Client: The target is a DUF2771 domain-containing protein from Streptomycetaceae: MKTRRPAALAGAAVLGALALTGCNIDKPTPIVTMVSGTTSVHTEAECYKDDGTIDEKKVDGCLNKTDGVTKLSVSEGGGFSIGVDKELADDGWVLLVDGKPQTQSPIKTTYYSGLRLSYGTPEKESEPLLVQVVQPDGKQGYRGIWSFKVAKK

My starting design is a 91-residue minibinder: MKIYFQDFDLVFTKKQKKKVVKKLAKYLKKNPDKFGKVIANKPLYKENGDEIFVFVLKLSDDSASIYAFRNGYPAELIAEYKNGKFKLVKQ

In silico complex, binder last:
Amino acid sequence: MKTRRPAALAGAAVLGALALTGCNIDKPTPIVTMVSGTTSVHTEAECYKDDGTIDEKKVDGCLNKTDGVTKLSVSEGGGFSIGVDKELADDGWVLLVDGKPQTQSPIKTTYYSGLRLSYGTPEKESEPLLVQVVQPDGKQGYRGIWSFKVAKK
Amino acid sequence: MKIYFQDFDLVFTKKQKKKVVKKLAKYLKKNPDKFGKVIANKPLYKENGDEIFVFVLKLSDDSASIYAFRNGYPAELIAEYKNGKFKLVKQ
Repeated sequence: MKTRRPAALAGAAVLGALALTGCNIDKPTPIVTMVSGTTSVHTEAECYKDDGTIDEKKVDGCLNKTDGVTKLSVSEGGGFSIGVDKELADDGWVLLVDGKPQTQSPIKTTYYSGLRLSYGTPEKESEPLLVQVVQPDGKQGYRGIWSFKVAKK
Repeated sequence: MKIYFQDFDLVFTKKQKKKVVKKLAKYLKKNPDKFGKVIANKPLYKENGDEIFVFVLKLSDDSASIYAFRNGYPAELIAEYKNGKFKLVKQ
């Protein structure tokens, strides 16, 4: 898009171009934000289907991908919280830490607070936790998967 | 614009909450685009309706952080509370 004479450009060309495409303009996935103290990080989904279910063959790759994953550093003794788009709250979302669900039922709010770093053994305190948000699609499928690595400062 | 305030009772008394919520609502209404621009300059909220979700993160007995976000945008820190003082975060 370039600048043109205001009267001719603003009226016809812009509206005509939008009408001619008739398709979705590049739309980001829903956003998940993690916050700790005054720090926040966010990500788009690692895997997401705008209308439908993630391909079953790709799910393990989505859940196990660790390179390039957004990182959050949490102060010792501090907690973290997660904010999600309304779409996830409406569907109910699941919080996983190292693959383990953290609640007995899906979360139906746009945020969830009071999370703390929890390590199985003292030796693991130096390792990042893989924290994931999962948006189910039906009983067996996933619509979206978001991933973070969370570590002690 | 619809603004949802969550968990303010965890930190604020009823009197404080009324004051803080009023101040936050005024700030957000005066600054609708300040935290809707982080990702790709695509103002999705103008197309799908404008809802803002505000939540309080309690840090201690005397401190909290306050975040706000829209669908399709990351949550951003908009205010801090410490030792009885509430302060909007300057942009």

Where do they meet?

Consultant: On target strands bearing T33, V35 and V84, neighbouring loops bearing G37, T38, T110 and Y111, and the helical residue K86. The binder presents its own strands and loops. All structures and binding outcomes here come from computation, not measurement.

Client: The first trial is F55H+P74Q. Binder strand residue F55 rests on target V35 and Y111, and loop residue P74 on I31 and H42. Is the prediction stronger binding, weaker, or no change?

Consultant: Weaker, so the start remains the working design. No reliable pose emerges. Both changes put polar groups at nonpolar contacts, and either could be responsible.

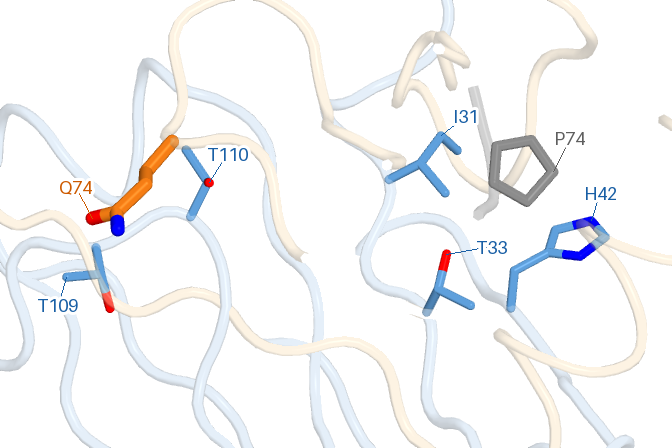
P74Q, laid onto the earlier design's pose near target I31 and H42, with the old side chain gray, the new one orange and target residues blue. Dashes in these pictures mark polar contacts in a single prediction; the description keeps to bonds found in a majority of the models.

Client: In a binder loop, G72 makes a backbone hydrogen bond to target D85. I claim G72E improves predicted binding. Agree?

Consultant: Disagree; predicted binding is worse, and its placement is uncertain. Glutamate may repel D85, or the loop may need glycine's flexibility.

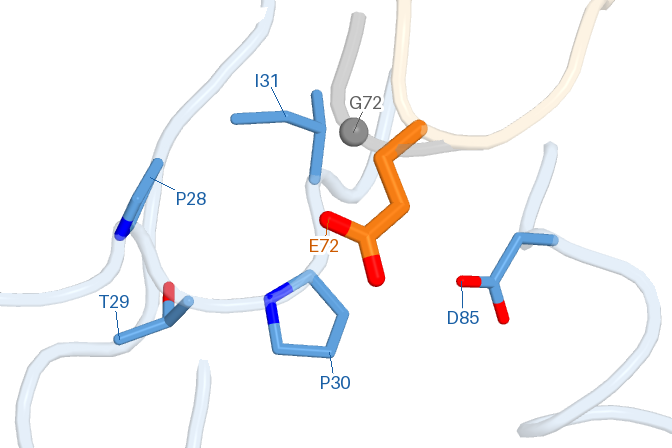
G72E beside target I31 and D85.

Client: F69, in the binder's third strand, lies against target V84 and T110, while L88 in the fifth has no lasting contact. Is F69Q+L88I predicted to bind more strongly?

Consultant: Yes, far more strongly, and it becomes the working design. Q69 meets G83 and V84 and hydrogen-bonds to the V84 backbone, which phenylalanine's side chain cannot do. Binder L57 gains contact with G37, though A75 loses its bond to S40. I88 stays off the target, so glutamine is the likelier cause, but it isn't tested alone.

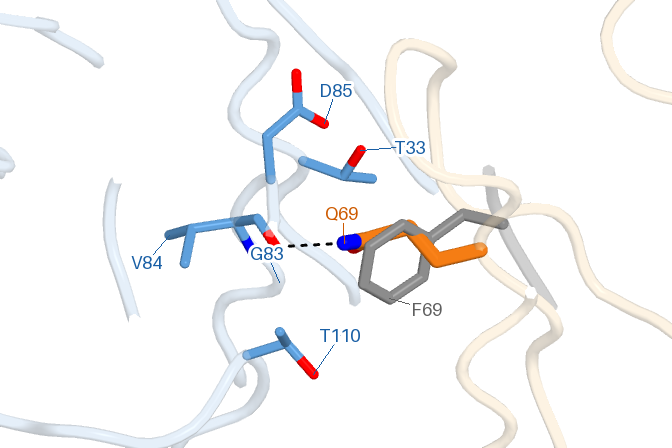
F69Q with target G83, V84 and T110.

Client: L77, in the binder's fourth strand, leans on target T38. How would you sort L77K: stronger, weaker or unchanged?

Consultant: Much weaker, by prediction. Lysine only grazes T38, and binder Q6 and Q69 lose packing on Y111 and V84. Leucine's branched, nonpolar end probably covers threonine's methyl group better than a flexible, charged chain does.

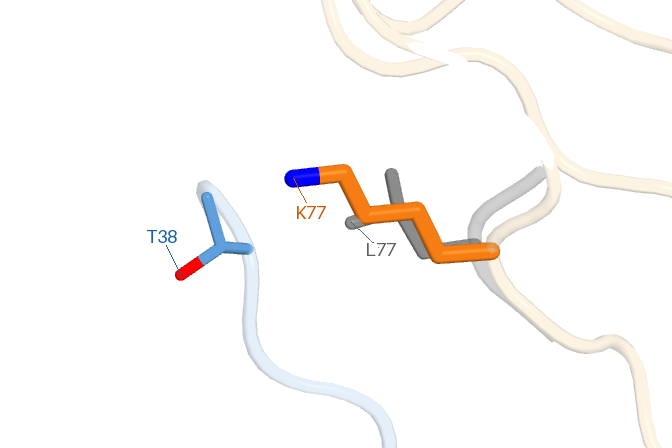
L77K next to target T38.

Client: Binder loop residue L44 touches target P28, and strand residue F53 touches K86 and T110. Suppose I say L44F+F53L is the better binder.

Consultant: The predictions disagree: it is far worse, with no dependable pose. Leucine may not cover what the F53 ring does, or F44 may crowd its loop; the pair can't be separated.

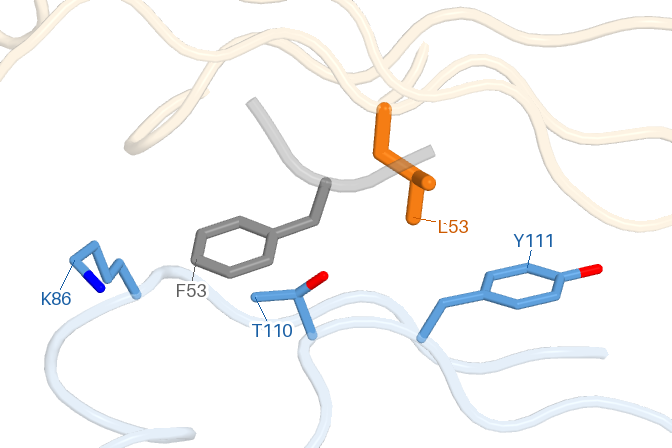
F53L near target K86, T110 and Y111.

Client: Binder Y67, in the third strand, sits on target V35 and hydrogen-bonds to the G37 and T39 backbone. Loop residue A75 touches T33 and bonds to it through its own backbone. Is Y67M+A75G expected to be stronger?

Consultant: No, far weaker, and the complex is poorly defined. Methionine lacks tyrosine's ring and hydroxyl, while glycine removes a methyl group and loosens the loop. Both losses could matter.

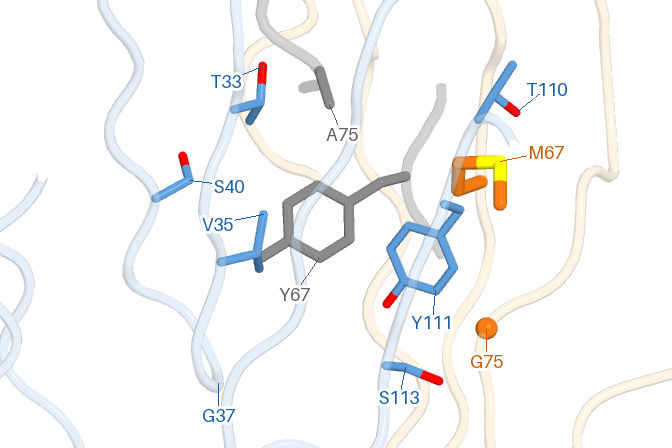
Y67M+A75G with target T33, V35 and G37.

Client: K29, in the binder's helix, has no regular target contact, and loop residue I39 just brushes target H42. Stronger, weaker or unchanged for K29E+I39V?

Consultant: Essentially unchanged in predicted binding, so neither is kept. E29 stays clear of the target and V39 still skims H42. Such peripheral positions plausibly tolerate a charge reversal and a small trim.

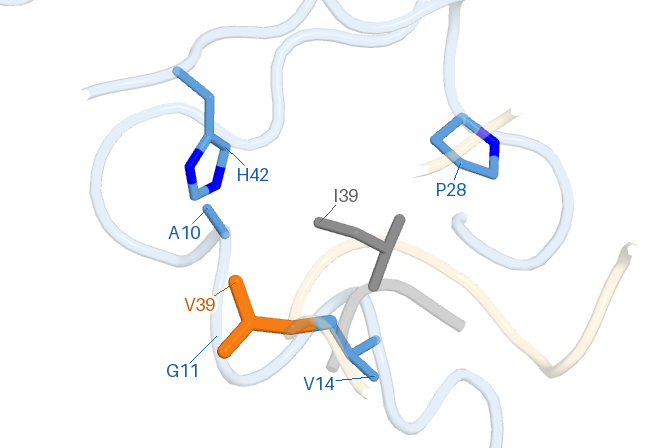
I39V near target P28 and H42.

Client: Binder strand residue S65 hydrogen-bonds to the target's G37 backbone, and loop residue Y73 lightly touches I31 and D85. My claim is that S65L+Y73K binds better in the model.

Consultant: Disagree; it is modelled as much worse. L65 presses on G37 and T38 without the hydrogen bond, and K73 remains marginal, forming no salt bridge with D85. Losing serine's bond is a reasonable suspect, though Y73K may contribute.

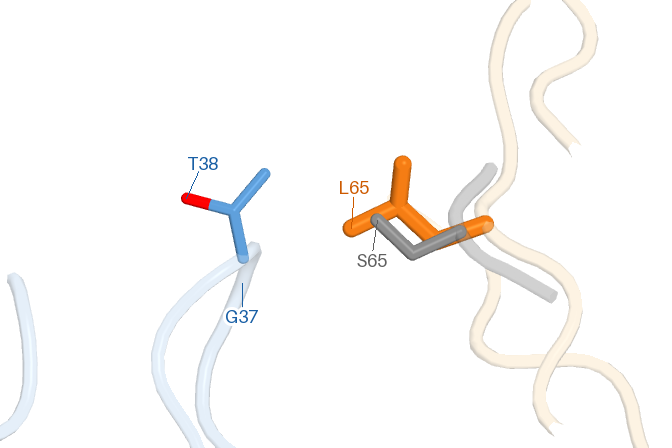
S65L against target G37 and T38.

Client: K17, in the binder's helix, makes no steady contact with the target. Is K17L a stronger binder?

Consultant: No, it is predicted to be far weaker, without a trustworthy pose. The contacts don't explain this; an effect on the binder's own fold is possible.

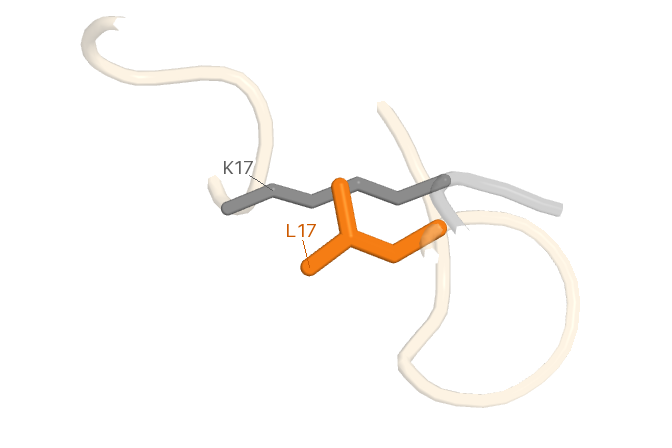
K17L, with no target residue close enough to draw.

Client: L57, in the binder's second strand, lies on target V35, S36 and G37. Where does L57F fall: stronger, weaker or no change?

Consultant: Much stronger in the predictions, and it joins the working design. F57 keeps those contacts and extends to G79, F80 and S81. Glycines leave the backbone exposed, so a broad, flat ring probably covers this patch better. Binder E51 also gains a salt bridge with target K86.

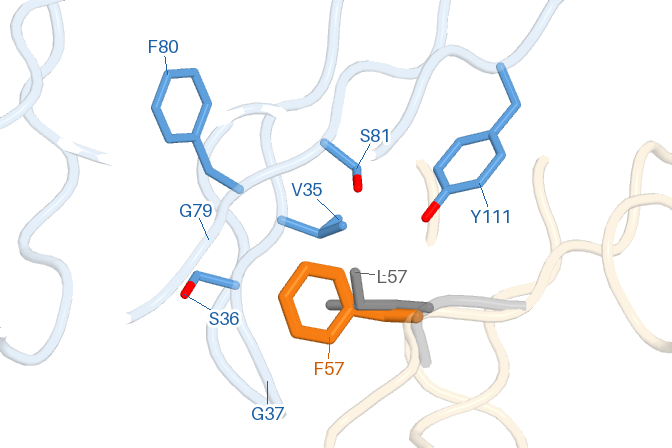
L57F among target V35, S36, G37, G79, F80 and S81.

Client: Besides that salt bridge, binder strand residue E51 packs against K86. Would you agree that E51Q is better?

Consultant: No; predicted binding is about equal, and E51 stays. Glutamine keeps the packing without the salt bridge, suggesting that the charge pair adds little.

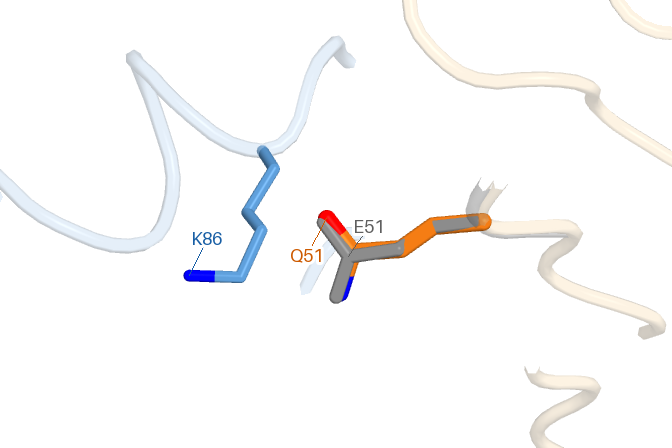
E51Q beside target K86.

Client: Binder loop residue A40 grazes target P28, while Q69 touches G83 and bonds to the V84 backbone. Does A40P+Q69F strengthen predicted binding?

Consultant: No, it weakens it greatly. F69 touches V84 but loses the hydrogen bond, and P40 has no stable contact. Binder K42 now reaches P28 as I39 leaves it, hinting that proline reshapes the loop. Either change could be costly.

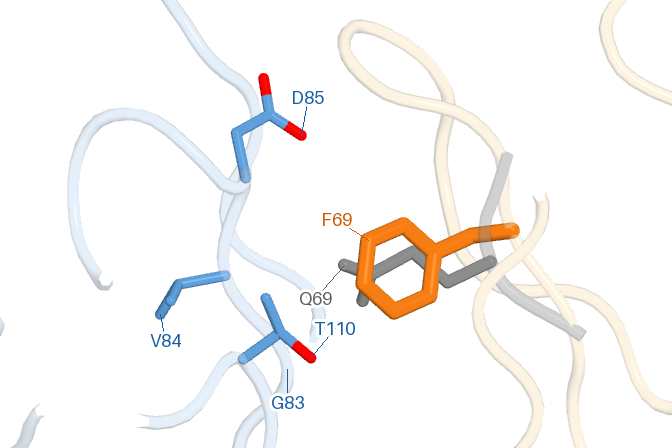
Q69F with target G83, V84 and T110.

Client: Binder Y67 now lies on target V35 and T38, bonding to the G37 and T39 backbone. Sort Y67H: stronger, weaker or no change.

Consultant: Far weaker, as computed. Histidine keeps V35 and the G37 bond but loses T38 and T39. Its smaller, more polar ring apparently cannot span this loop.

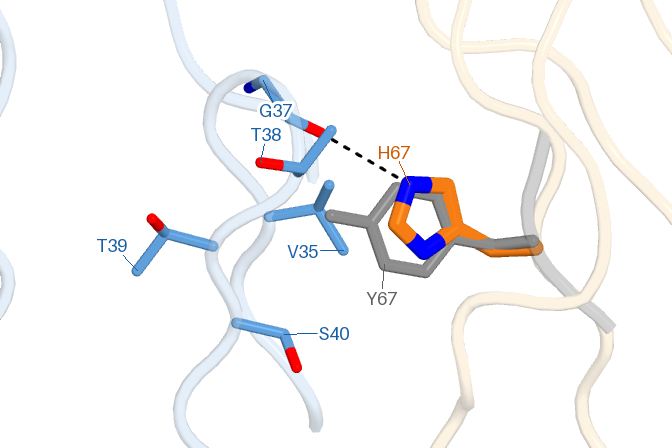
Y67H with target V35, G37, T38 and T39.

Client: Next is F57D+Y67F. Binder F57 covers the target patch around G37 and G79, and Y67 packs and bonds along V35 to T39. I propose that it improves predicted binding.

Consultant: Disagree; the prediction is worse, and the pose shifts. D57 abandons most of the patch, hydrogen-bonding to S81 and Y111. F67 keeps its packing but loses its hydrogen bonds, and binder Q6 and D7 lose packing on Y111. The new polar contacts seem not to repay these losses, which can't be assigned to one change.

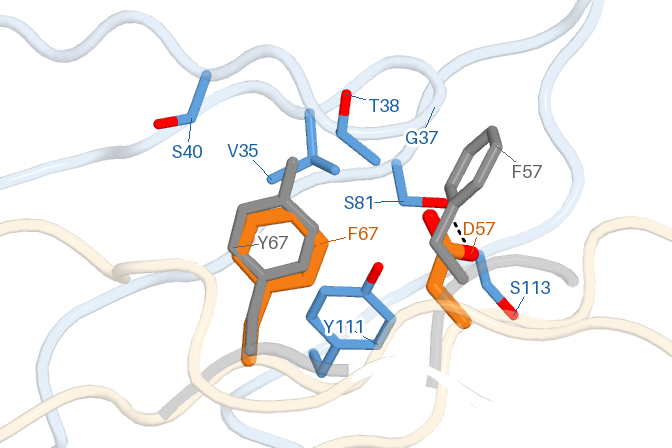
F57D+Y67F with target V35, G37, T38, S81 and Y111.

Client: Binder loop residue D7 touches target Y111 and hydrogen-bonds to S113, and E51 pairs with K86. Is D7M+E51G predicted to be stronger?

Consultant: No, much weaker, with no convincing placement. Methionine cannot reproduce aspartate's bond, and glycine removes the K86 packing and may destabilize the strand. Since E51Q is tolerated, lost charge at 51 is an unlikely explanation on its own.

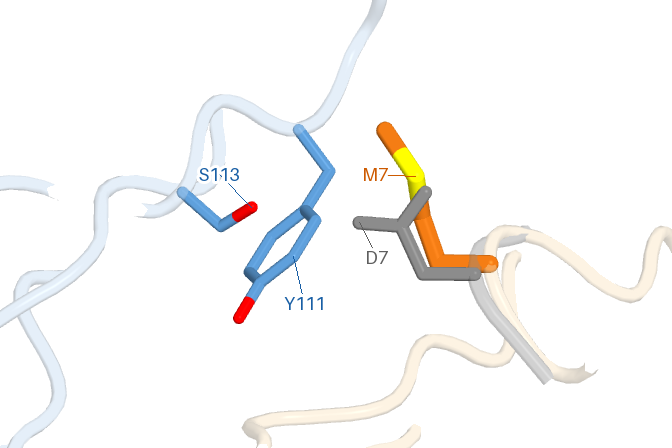
D7M near target Y111 and S113.

Client: Take E51D+F57Y, again changing the binder's partner for K86 and its ring over G37 and G79. Stronger, weaker or the same?

Consultant: Weaker predicted binding. The shorter D51 hardly reaches K86. Y57 keeps the ring's contacts and adds a hydrogen bond to the G79 backbone. Lost reach at 51 may be the cost, or the hydroxyl may give up more in water contacts than it gains.

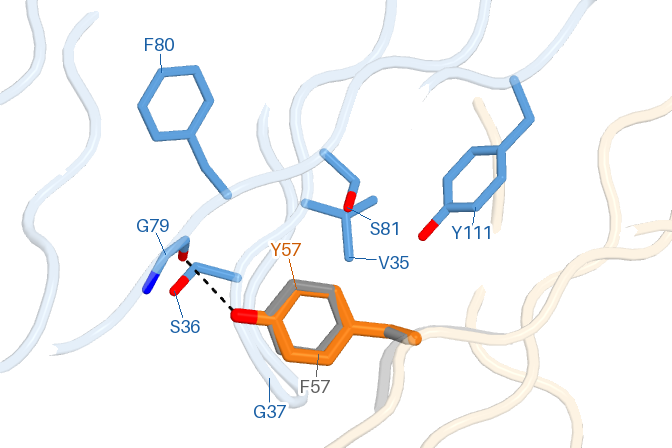
F57Y with target V35, G37, G79 and S81.

Client: F57Y+Q69F changes that same ring and the binder's link to target G83 and V84. Say I claim it is better.

Consultant: I disagree; it is expected to bind worse. Y57 again bonds to G79, while F69 touches V84 without a hydrogen bond, and binder E51 loses its packing on K86. This fits a preference for glutamine at 69, though tyrosine may share the blame.

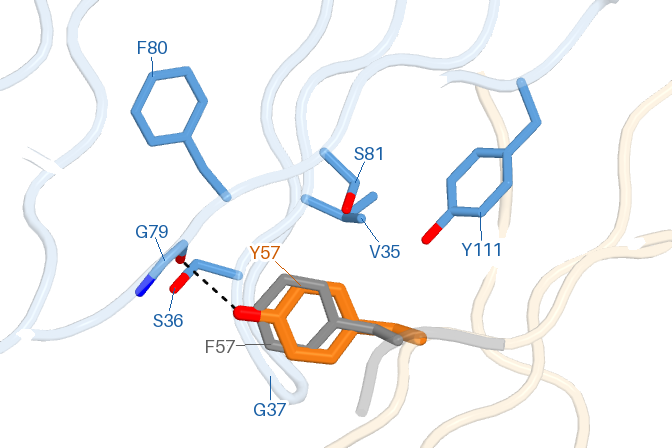
F57Y near target G79, F80 and S81.

Client: Binder Y67 spans target V35 and T38 and bonds to the G37 and T39 backbone. Is Y67S stronger?

Consultant: No, far weaker by prediction, with no settled pose. Serine has a hydroxyl, but presumably lacks both the reach to place it and the bulk to cover V35.

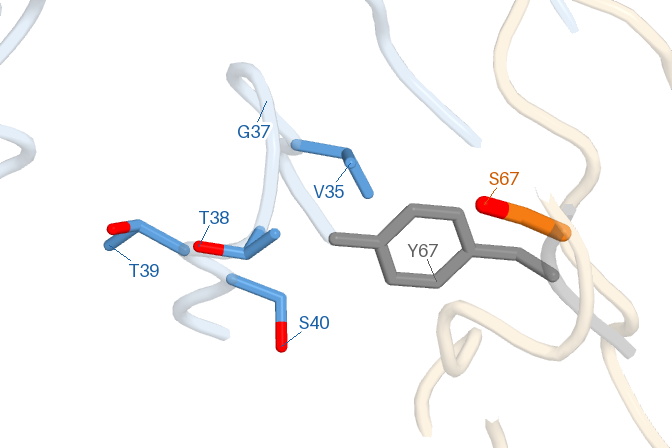
Y67S with target V35, G37, T38 and T39.

Client: Which design is best overall?

Consultant: The one carrying F69Q+L88I+L57F. It has a confidently modelled interface and is predicted to bind far better than the start: MKIYFQDFDLVFTKKQKKKVVKKLAKYLKKNPDKFGKVIANKPLYKENGDEIFVFVFKLSDDSASIYAQRNGYPAELIAEYKNGKFKIVKQ

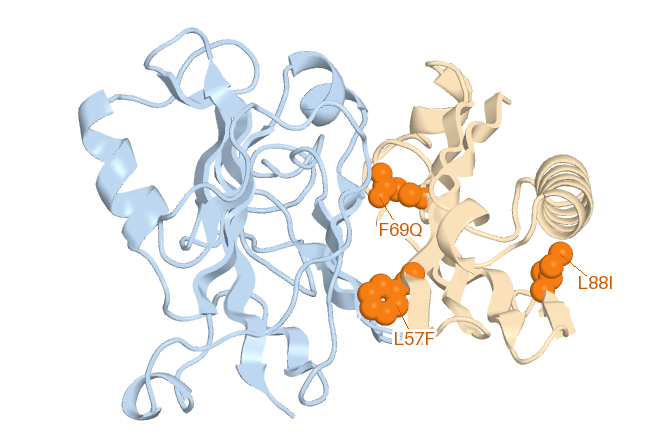
The final complex, with the target pale blue, the binder pale orange and side chains that differ from the start as orange spheres.

Client: What does this target want from a binder?

Consultant: The predictions favor broad rings on the surface around target V35 and G37, with polar groups that reach exposed backbone. Single changes support phenylalanine at binder 57, tyrosine at 67, leucine at 77 against T38, and glycine at 72 beside D85. Paired changes suggest glutamine at 69 for the V84 backbone, serine at 65 for G37, and retaining D7, F53, F55, P74 and A75. At 51, glutamate and glutamine serve about equally against K86.

They disfavor smaller residues at 67, lysine at 77 and glutamate at 72, and neither aspartate nor tyrosine at 57 helps in the pairs tried. An added hydrogen bond doesn't guarantee better predicted binding, and K17L shows that even a position away from the target needs care.